Researcher: The target is a CopG family transcriptional regulator from Nitrososphaerota: MHSGIKKRPTEHVSFRIDKGVLENLKSVSKEEKLSLNTYVNQIFDSHVNWDAHASEIGWVIMLKSALKALIKKADRDTIVEIAKDSAESGAKEIALSMRGKYGIAEWISILKDRARSSGFFIKEYREGNKTRLVMHHDMGENWSLFFRTYYESVFFDLGSKVRADHTENSIVIEIESLN

The starting design is a 70-residue minibinder: MSKLTKKEEELLEDIMEIASEYSRQKGNPEFGGYSEELNRWISKEEYARTVAKAFGIKLTDEQVKEFAKI

A model of the two together, with the target as the first chain:
């Protein structure tokens, strides 16, 4: 049968799952209006693309309210310095560990998973040879400054023409392909 | 004449779009965004002015109304 609709390939596998856990999964999937299969695939995708790597490469889980309060107390020059140093010392290792390659496409993919893991929004807008990434978050302006600086440093190191801006709850990264 | 460059217009549109999506997901579809300064949800017109101010972009009242439709 010829089909014009394309989906990611799938395979069948069977699991024995704790009855209580399975009942919770079914309940949550119904609340979210997802089939159990779809919901479980989302969990597996999240695990293999982020959770399995995050702690080993230095990401930690912290309450948003506590982190927001801590970063609000830092002065702006210190935030910028730490963001640049963190990008320079760690961005390549993160990309190699999580995606196997240090490239623009890989870091855009990592950014999307990072946003998802924290309940943030990100959209990619393309116009010709330019890409604009817009992230929306709830962590305040010092968070914007840190990650704006971090991402600007990463994409600059990857050889992009990059510009970055922010608001108290948005980060904007513009990346231009030179080739 | 207070004409926006294409770049300024696209920037504001993209920011307003994602903020509007966030507001809808949080159950506040009539609002433009959350103001950290005011600690409350603000109107689409207020949010457009806030975002434009952050980028040093001056908007006319008509332009604000236009971005607020996003």
């Amino acid at each position: 049968m010829h089909s014009g609709i394309k989906k990611r390939p799938t395979e069948h596998v069977s699991f024995r799952i704790d009855k209580g856990v399975l009942e919770n999964l079914k309940s949550v999937s119904k609340e979210e209006k997802l089939s159990l299969n779809t919901y479980v695939n989302q969990i597996f995708d999240s695990h293999v693309n982020w959770d399995a790597h995050a702690s080993e490469i230095g990401w930690v889980i912290m309450l948003k309210s506590a982190l927001k309060a801590l970063i609000k107390k830092a002065d702006r020059d210190t935030i910028v310095e730490i963001a640049k140093d963190s990008a320079e010392s760690g961005a390549k290792e993160i990309a190699l560990s999580m995606r196997g390659k240090y490239g623009i496409a890989e870091w855009i993919s990592i950014l999307k998973d990072r946003a998802r893991s924290s309940g943030f929004f990100i959209k990619e807008y393309r116009e010709g040879n330019k890409t604009r990434l817009v992230m929306h978050h709830d962590m305040g302006e010092n968070w914007s400054l840190f990650f704006r600086t971090y991402y600007e440093s990463v994409f600059f190191d990857l050889g992009s023409k990059v510009r970055a801006d922010h608001t108290e709850n948005s980060i904007v990264i513009e990346i231009e392909s030179l080739n | 004449m207070s004409k926006l460059t294409k770049k300024e217009e696209e920037l504001l549109e993209d920011i307003m779009e994602i903020a509007s999506e966030y507001s809808r997901q949080k159950g506040n579809p009539e609002f433009g965004g959350y103001s950290e300064e005011l600690n409350r949800w603000i109107s689409k017109e207020e949010y457009a002015r806030t975002v434009a101010k952050a980028f040093g972009i001056k908007l006319t009242d008509e332009q604000v109304k236009e971005f607020a439709k996003i």

Where do they meet?

Modeller: All structures and outcomes here are computed predictions, not measurements. The binder's first helix lies across the target's strands, placing L11, I15, I18 and Y22 against a patch that includes target F121, V134, H136 and V172. Salt bridges to target K123, E127, R132 and E174 flank the patch. Binder Y34 and E36 reach the target loop at E168 and N169, while the binder's second helix meets target D165 and T167.

Researcher: What does Y to E at position 22 do?

Modeller: Predicted affinity falls. On the first helix, binder Y22 rests against target F121 and H136, whereas the mutant cannot be placed reliably. A short, charged side chain is probably a poor substitute for a ring among these aromatic neighbours.

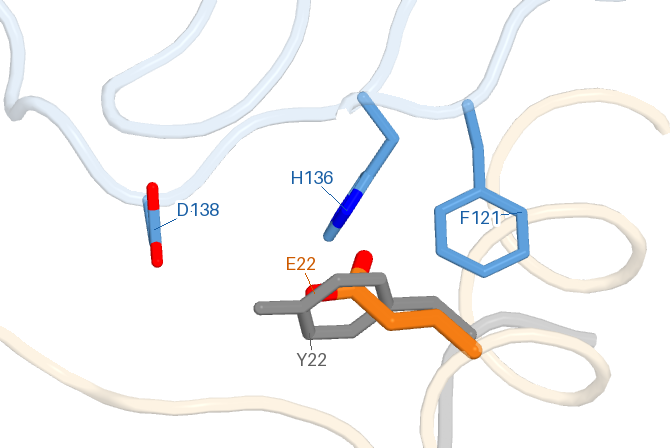
Y to E at position 22, with the old side chain gray, the new one orange, and target F121, H136 and D138 blue. Throughout, dashed lines are the polar contacts of just the one model drawn; only those that persist from model to model count as bonds in the text.

Researcher: And Y to T at position 22?

Modeller: That mutant is also predicted to bind more weakly than the start, and its placement is uncertain too. Threonine is neutral, which suggests that losing the ring matters even when no charge is added.

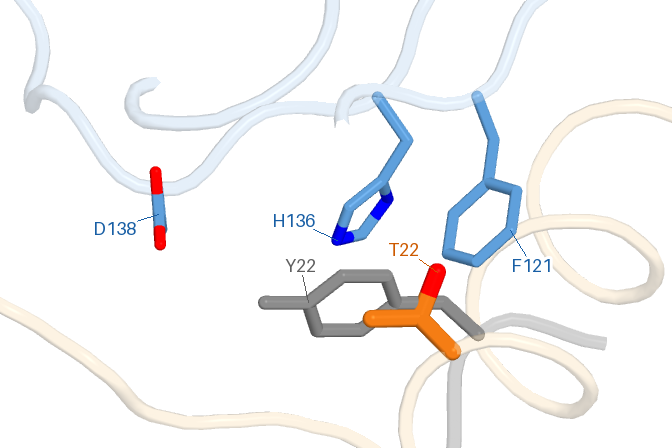
Y to T at position 22, near target F121, H136 and D138.

Researcher: What about I to F at position 15 with A to V at position 54?

Modeller: Predicted affinity is about the same, so the start remains the running best. In the first helix, I15 touches target V172, and phenylalanine extends to target V134 and S170 as well. Position 54, in the second helix, meets target T167 either way. However, binder L11 loses target V172 and binder F55 loses target T167, so gains and losses may cancel.

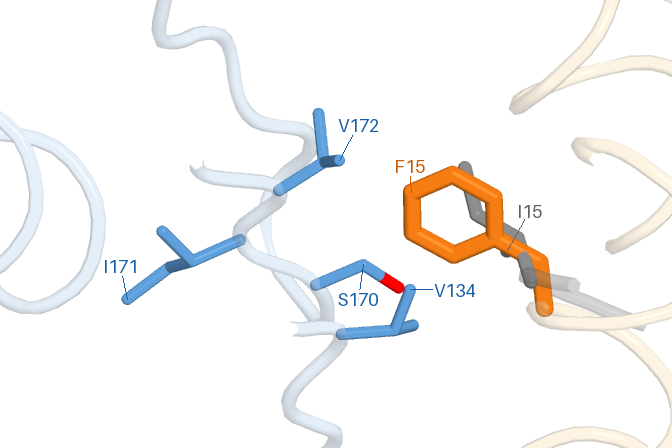
I to F at position 15, near target V134, S170 and V172.

Researcher: How does K to V at position 7 fare together with Y to M at position 22?

Modeller: It underperforms the start in silico, and no dependable binding arrangement emerges. Valine cannot make the salt bridge from the first helix's K7 to target E174, and methionine lacks the ring that lies against target F121 and H136. Either edit could be responsible.

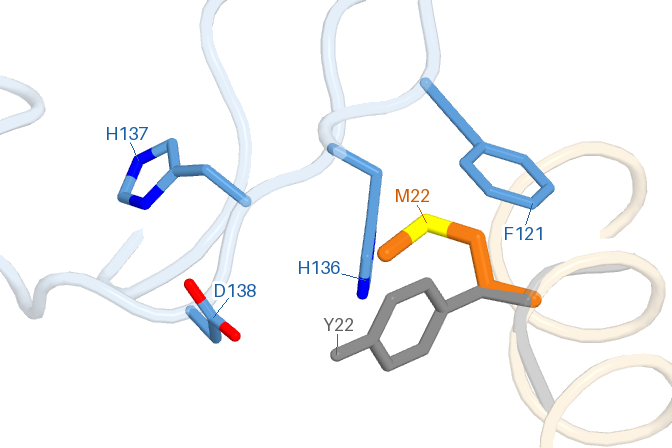
Y to M at position 22, overlaid on the earlier design's pose, near target F121, H136 and D138.

Researcher: What happens with I to E at position 18?

Modeller: Predicted binding is far weaker. Binder I18 sits at the centre of the site, contacting target F121, I122, K123, V134, M135 and H136. The mutant's contacts are uncertain, but burying a carboxylate on this largely nonpolar patch would likely be costly, because it must shed its surrounding water.

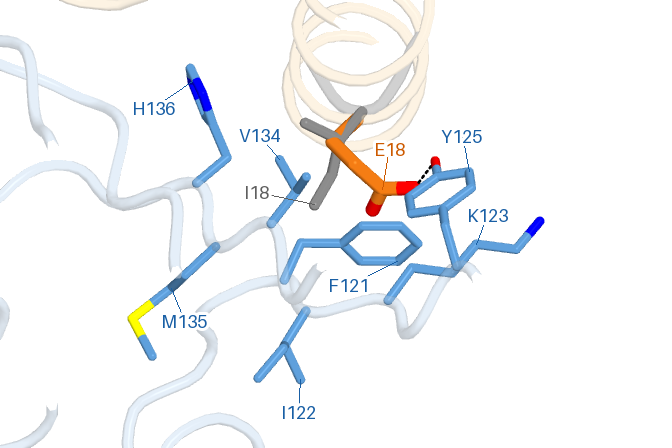
I to E at position 18, among target F121, K123, V134 and H136.

Researcher: And K to R at position 7?

Modeller: Predicted affinity rises, and this mutant becomes the running best. Binder K7 pairs with target E174 near the positive target R163. Arginine keeps that bridge, adds one to target D165 and lies against R163. Its broad guanidinium group can engage both acids, which seems to outweigh the like charges of nearby target R132 and R163. Binder E10 also gains a bridge to target R132.

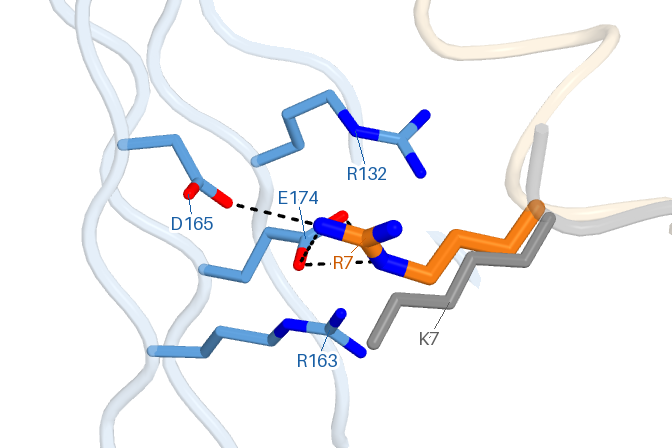
K to R at position 7, near target R132, R163, D165 and E174.

Researcher: With R7 in place, what does F to H at position 55 do?

Modeller: Predicted affinity is lower, so F55 stays. From the second helix, phenylalanine covers target D165 and T167, while histidine keeps only D165. The smaller, more polar ring probably covers this edge less well, despite some added packing by binder D14 and I18.

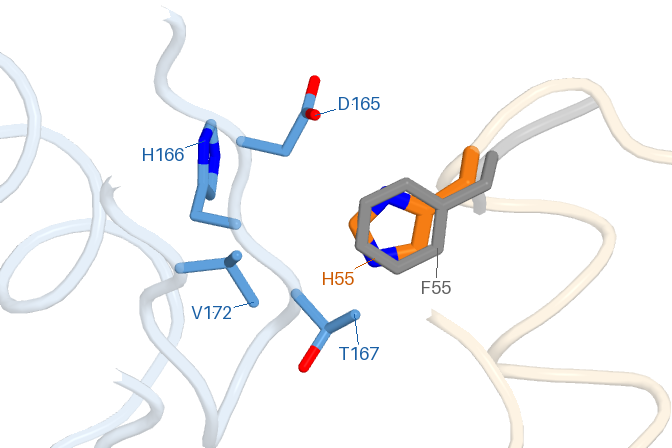
F to H at position 55, near target D165, H166 and T167.

Researcher: What about Q to H at position 25 plus E to H at position 36?

Modeller: The mutant is predicted to bind more tightly, and both edits join R7 in the running best. Position 25, on the first helix, touches target F121 before and after. In a binder loop, H36 gives up glutamate's salt bridge to target K68 but retains the packing against target G140 and E168 and the backbone hydrogen bond to E168. It adds contact with target D138 and M139, and hydrogen bonds to target N169 and the G140 backbone. That closer fit is a plausible explanation, though neither edit is seen alone.

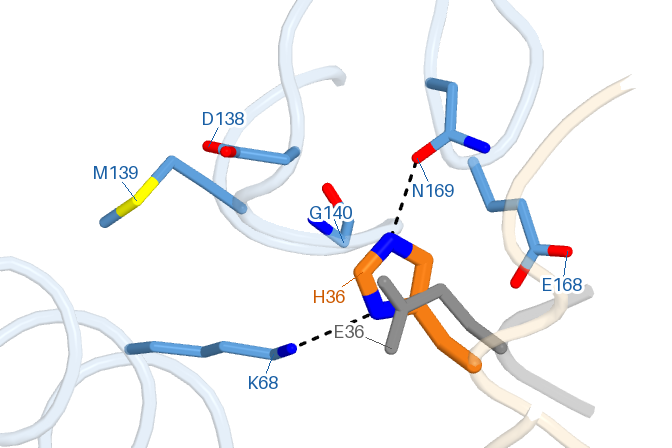
E to H at position 36, near target K68, D138, M139, G140, E168 and N169.

Researcher: How about D to S at position 14 with Y to T at position 22?

Modeller: Predicted affinity falls sharply, and neither edit is kept. On the first helix, S14 still touches target Y125 but loses aspartate's salt bridge to target R132. Binder T22 reaches target F121 and H136 but loses the contact and hydrogen bond that tyrosine now makes with target D138. Binder H36 also loses its hydrogen bond to target N169. New contacts, including a bridge from binder K26 to target D138, apparently fail to compensate, and the effects of the two edits cannot be separated.

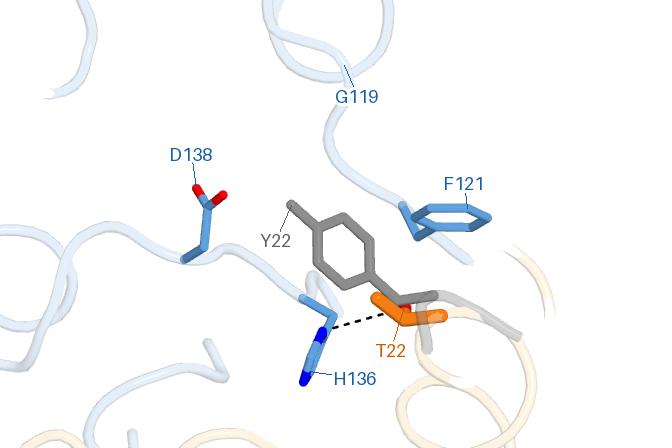
Y to T at position 22, near target G119, F121, H136 and D138.

Researcher: What does I to V at position 15 do?

Modeller: It outperforms the running best in silico, so V15 is carried forward. Isoleucine presses against target V172, whereas the shorter valine only grazes target V134, S170 and V172. The contacts alone do not explain the gain. Possibly a smaller side chain lets the helix settle more comfortably.

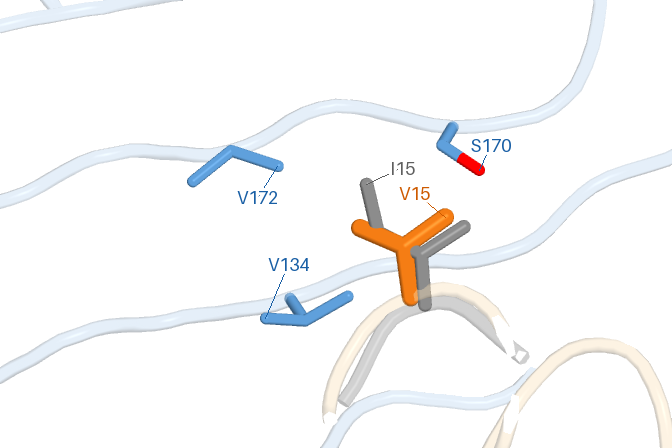
I to V at position 15, near target V134, S170 and V172.

Researcher: And D to E at position 61?

Modeller: Predicted binding is essentially unchanged, and D61 stays. Neither acid makes lasting contact with the target from this spot on the third helix, so the extra length probably has little to act on.

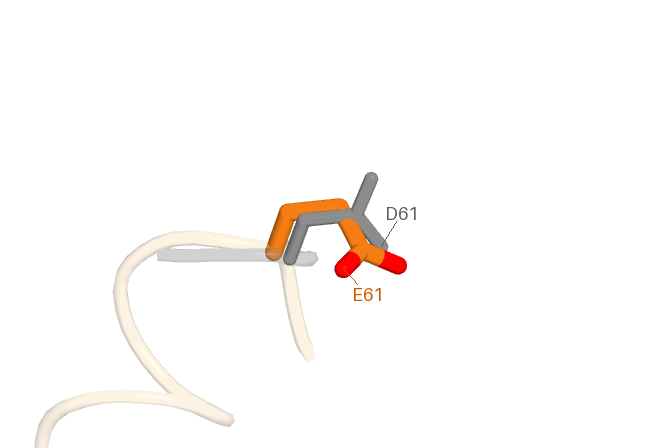
D to E at position 61, with no target residue close enough to show.

Researcher: What about E to D at position 21?

Modeller: Predicted affinity holds about level, so the running best keeps E21. Both acids lean on target F121 from the first helix and form a salt bridge with target K123. That pairing appears to tolerate a shorter reach.

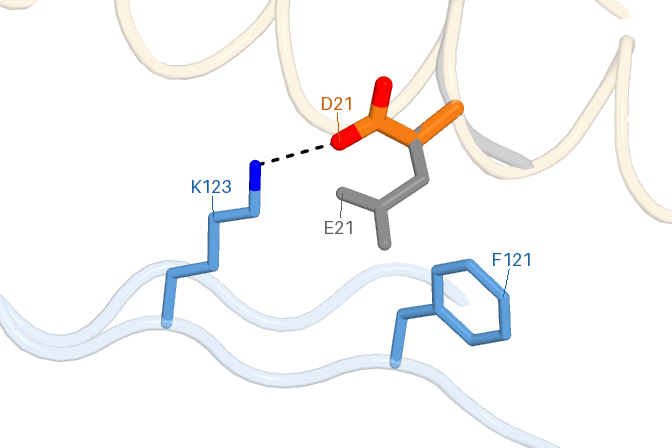
E to D at position 21, near target F121 and K123.

Researcher: What happens with E to W at position 17 and E to P at position 21?

Modeller: This mutant is predicted to bind much more weakly and is set aside. Both first-helix glutamates pair with target K123, and E17 also hydrogen bonds to target Y125. Those interactions vanish, leaving tryptophan against target K123 and proline against target F121, although binder K26 gains a bridge to target D138. Proline also lacks the backbone NH that a helix uses for hydrogen bonding, so lost charge pairing and a disturbed helix could both contribute.

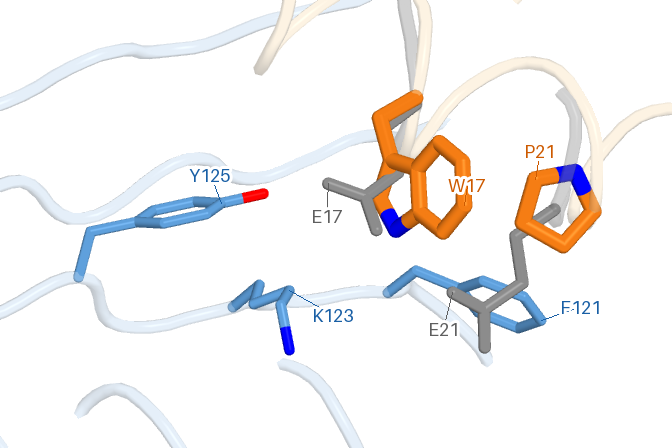
E to W at position 17 and E to P at position 21, near target F121, K123 and Y125.

Researcher: How does L to A at position 11 fare?

Modeller: Predicted binding is weaker, so L11 remains. Leucine reaches from the first helix to target R132 and V172, while alanine holds no consistent contact. Smaller shifts occur elsewhere, but the likely cause is that a methyl group cannot fill leucine's space.

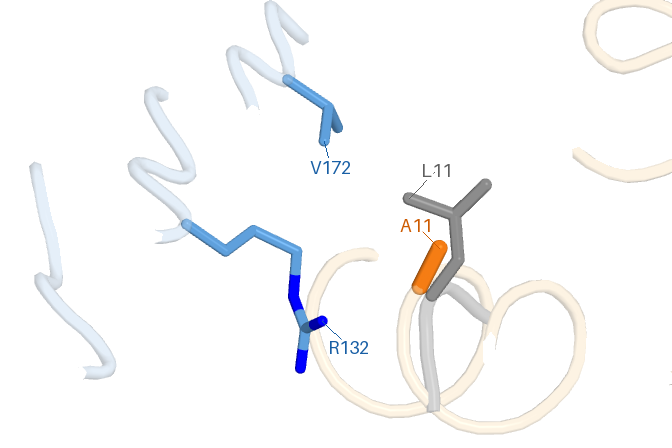
L to A at position 11, near target R132 and V172.

Researcher: And D to E at position 14?

Modeller: It performs on a par with the running best in silico, and D14 is retained. Glutamate preserves the packing against target Y125 and R132 and the salt bridge to R132, although binder E17 loses its hydrogen bond to target Y125. Either acid seems able to serve here.

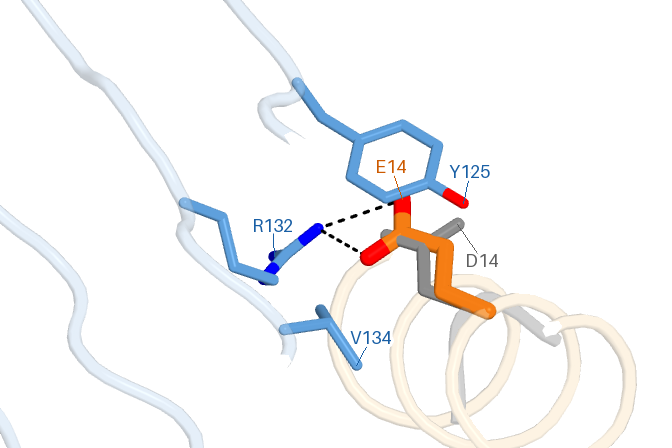
D to E at position 14, near target Y125, R132 and V134.

Researcher: What does V to Y at position 15 do?

Modeller: Predicted affinity is far lower, so V15 stays. Where valine only brushes the surface, tyrosine presses on target V134, T167, S170 and V172. It may crowd the interface or bury its hydroxyl without a partner. Size may not be the whole explanation, since phenylalanine roughly matches isoleucine in the earlier mutant that also changes position 54.

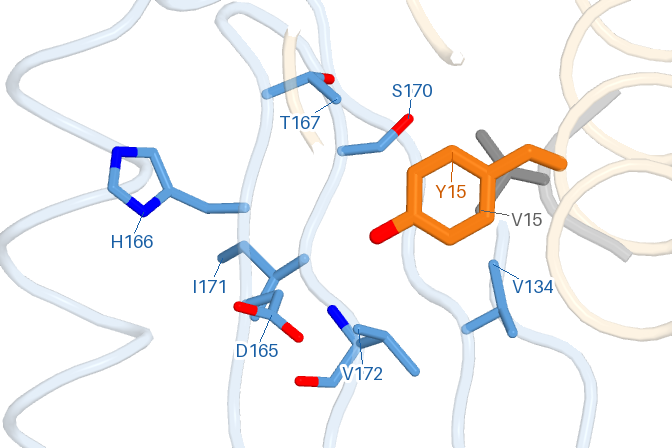
V to Y at position 15, near target V134, T167, S170 and V172.

Researcher: What about Y to F at position 22?

Modeller: Predicted affinity hardly moves, and Y22 is kept. Phenylalanine still lies against target F121, H136 and D138. The hydrogen bond to D138 disappears, while binder K26 gains a salt bridge to that residue. Alongside the other edits here, this suggests that the ring matters more than its hydroxyl.

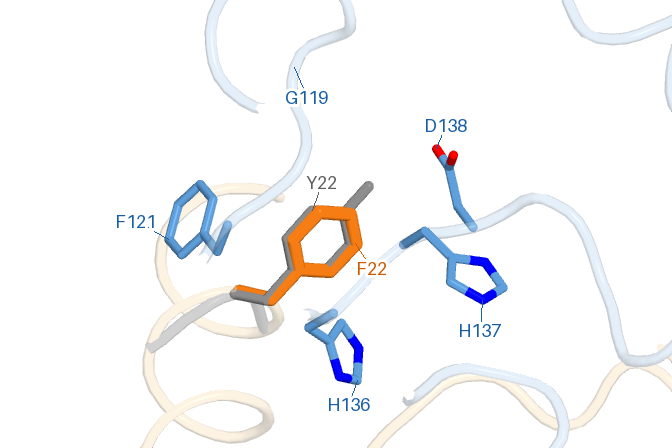
Y to F at position 22, near target F121, H136 and D138.

Researcher: Which design comes out best overall?

Modeller: The one combining K to R at position 7, I to V at position 15, Q to H at position 25 and E to H at position 36. It is predicted to bind far more tightly than the start, with a confidently modelled interface. Its sequence is: MSKLTKREEELLEDVMEIASEYSRHKGNPEFGGYSHELNRWISKEEYARTVAKAFGIKLTDEQVKEFAKI

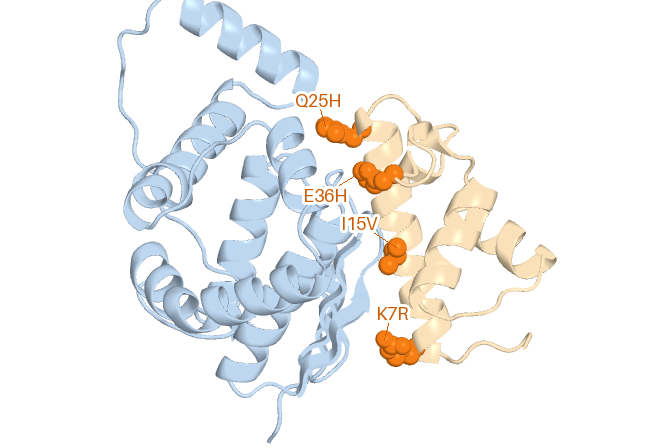
The whole final complex, with the target pale blue, the binder pale orange and the side chains that differ from the start as orange spheres.

Researcher: So what does this target want from a binder?

Modeller: The predictions favor a helix laid across the target's strands with a nonpolar centre: binder I18 in the middle, L11 against target R132 and V172, and an aromatic ring at position 22 against target F121 and H136. At position 15, valine fares best of the residues tried, even though larger ones touch more of the target.

Around that centre, they favor complementary charges: arginine at binder position 7 for target D165 and E174, an acid at 14 for target R132, and acids at 17 and 21 for target K123. Either acid suits 14 and 21, though the evidence for needing these negative charges comes from paired edits. At the edges, they favor binder F55 over histidine beside target T167, and binder H25 and H36 as a pair, with H36 fitted against the target's loops.

They argue against an acid at binder position 18, a non-aromatic residue at 22, alanine at 11 and tyrosine at 15, and against trading the acids at 17 and 21 for tryptophan and proline together.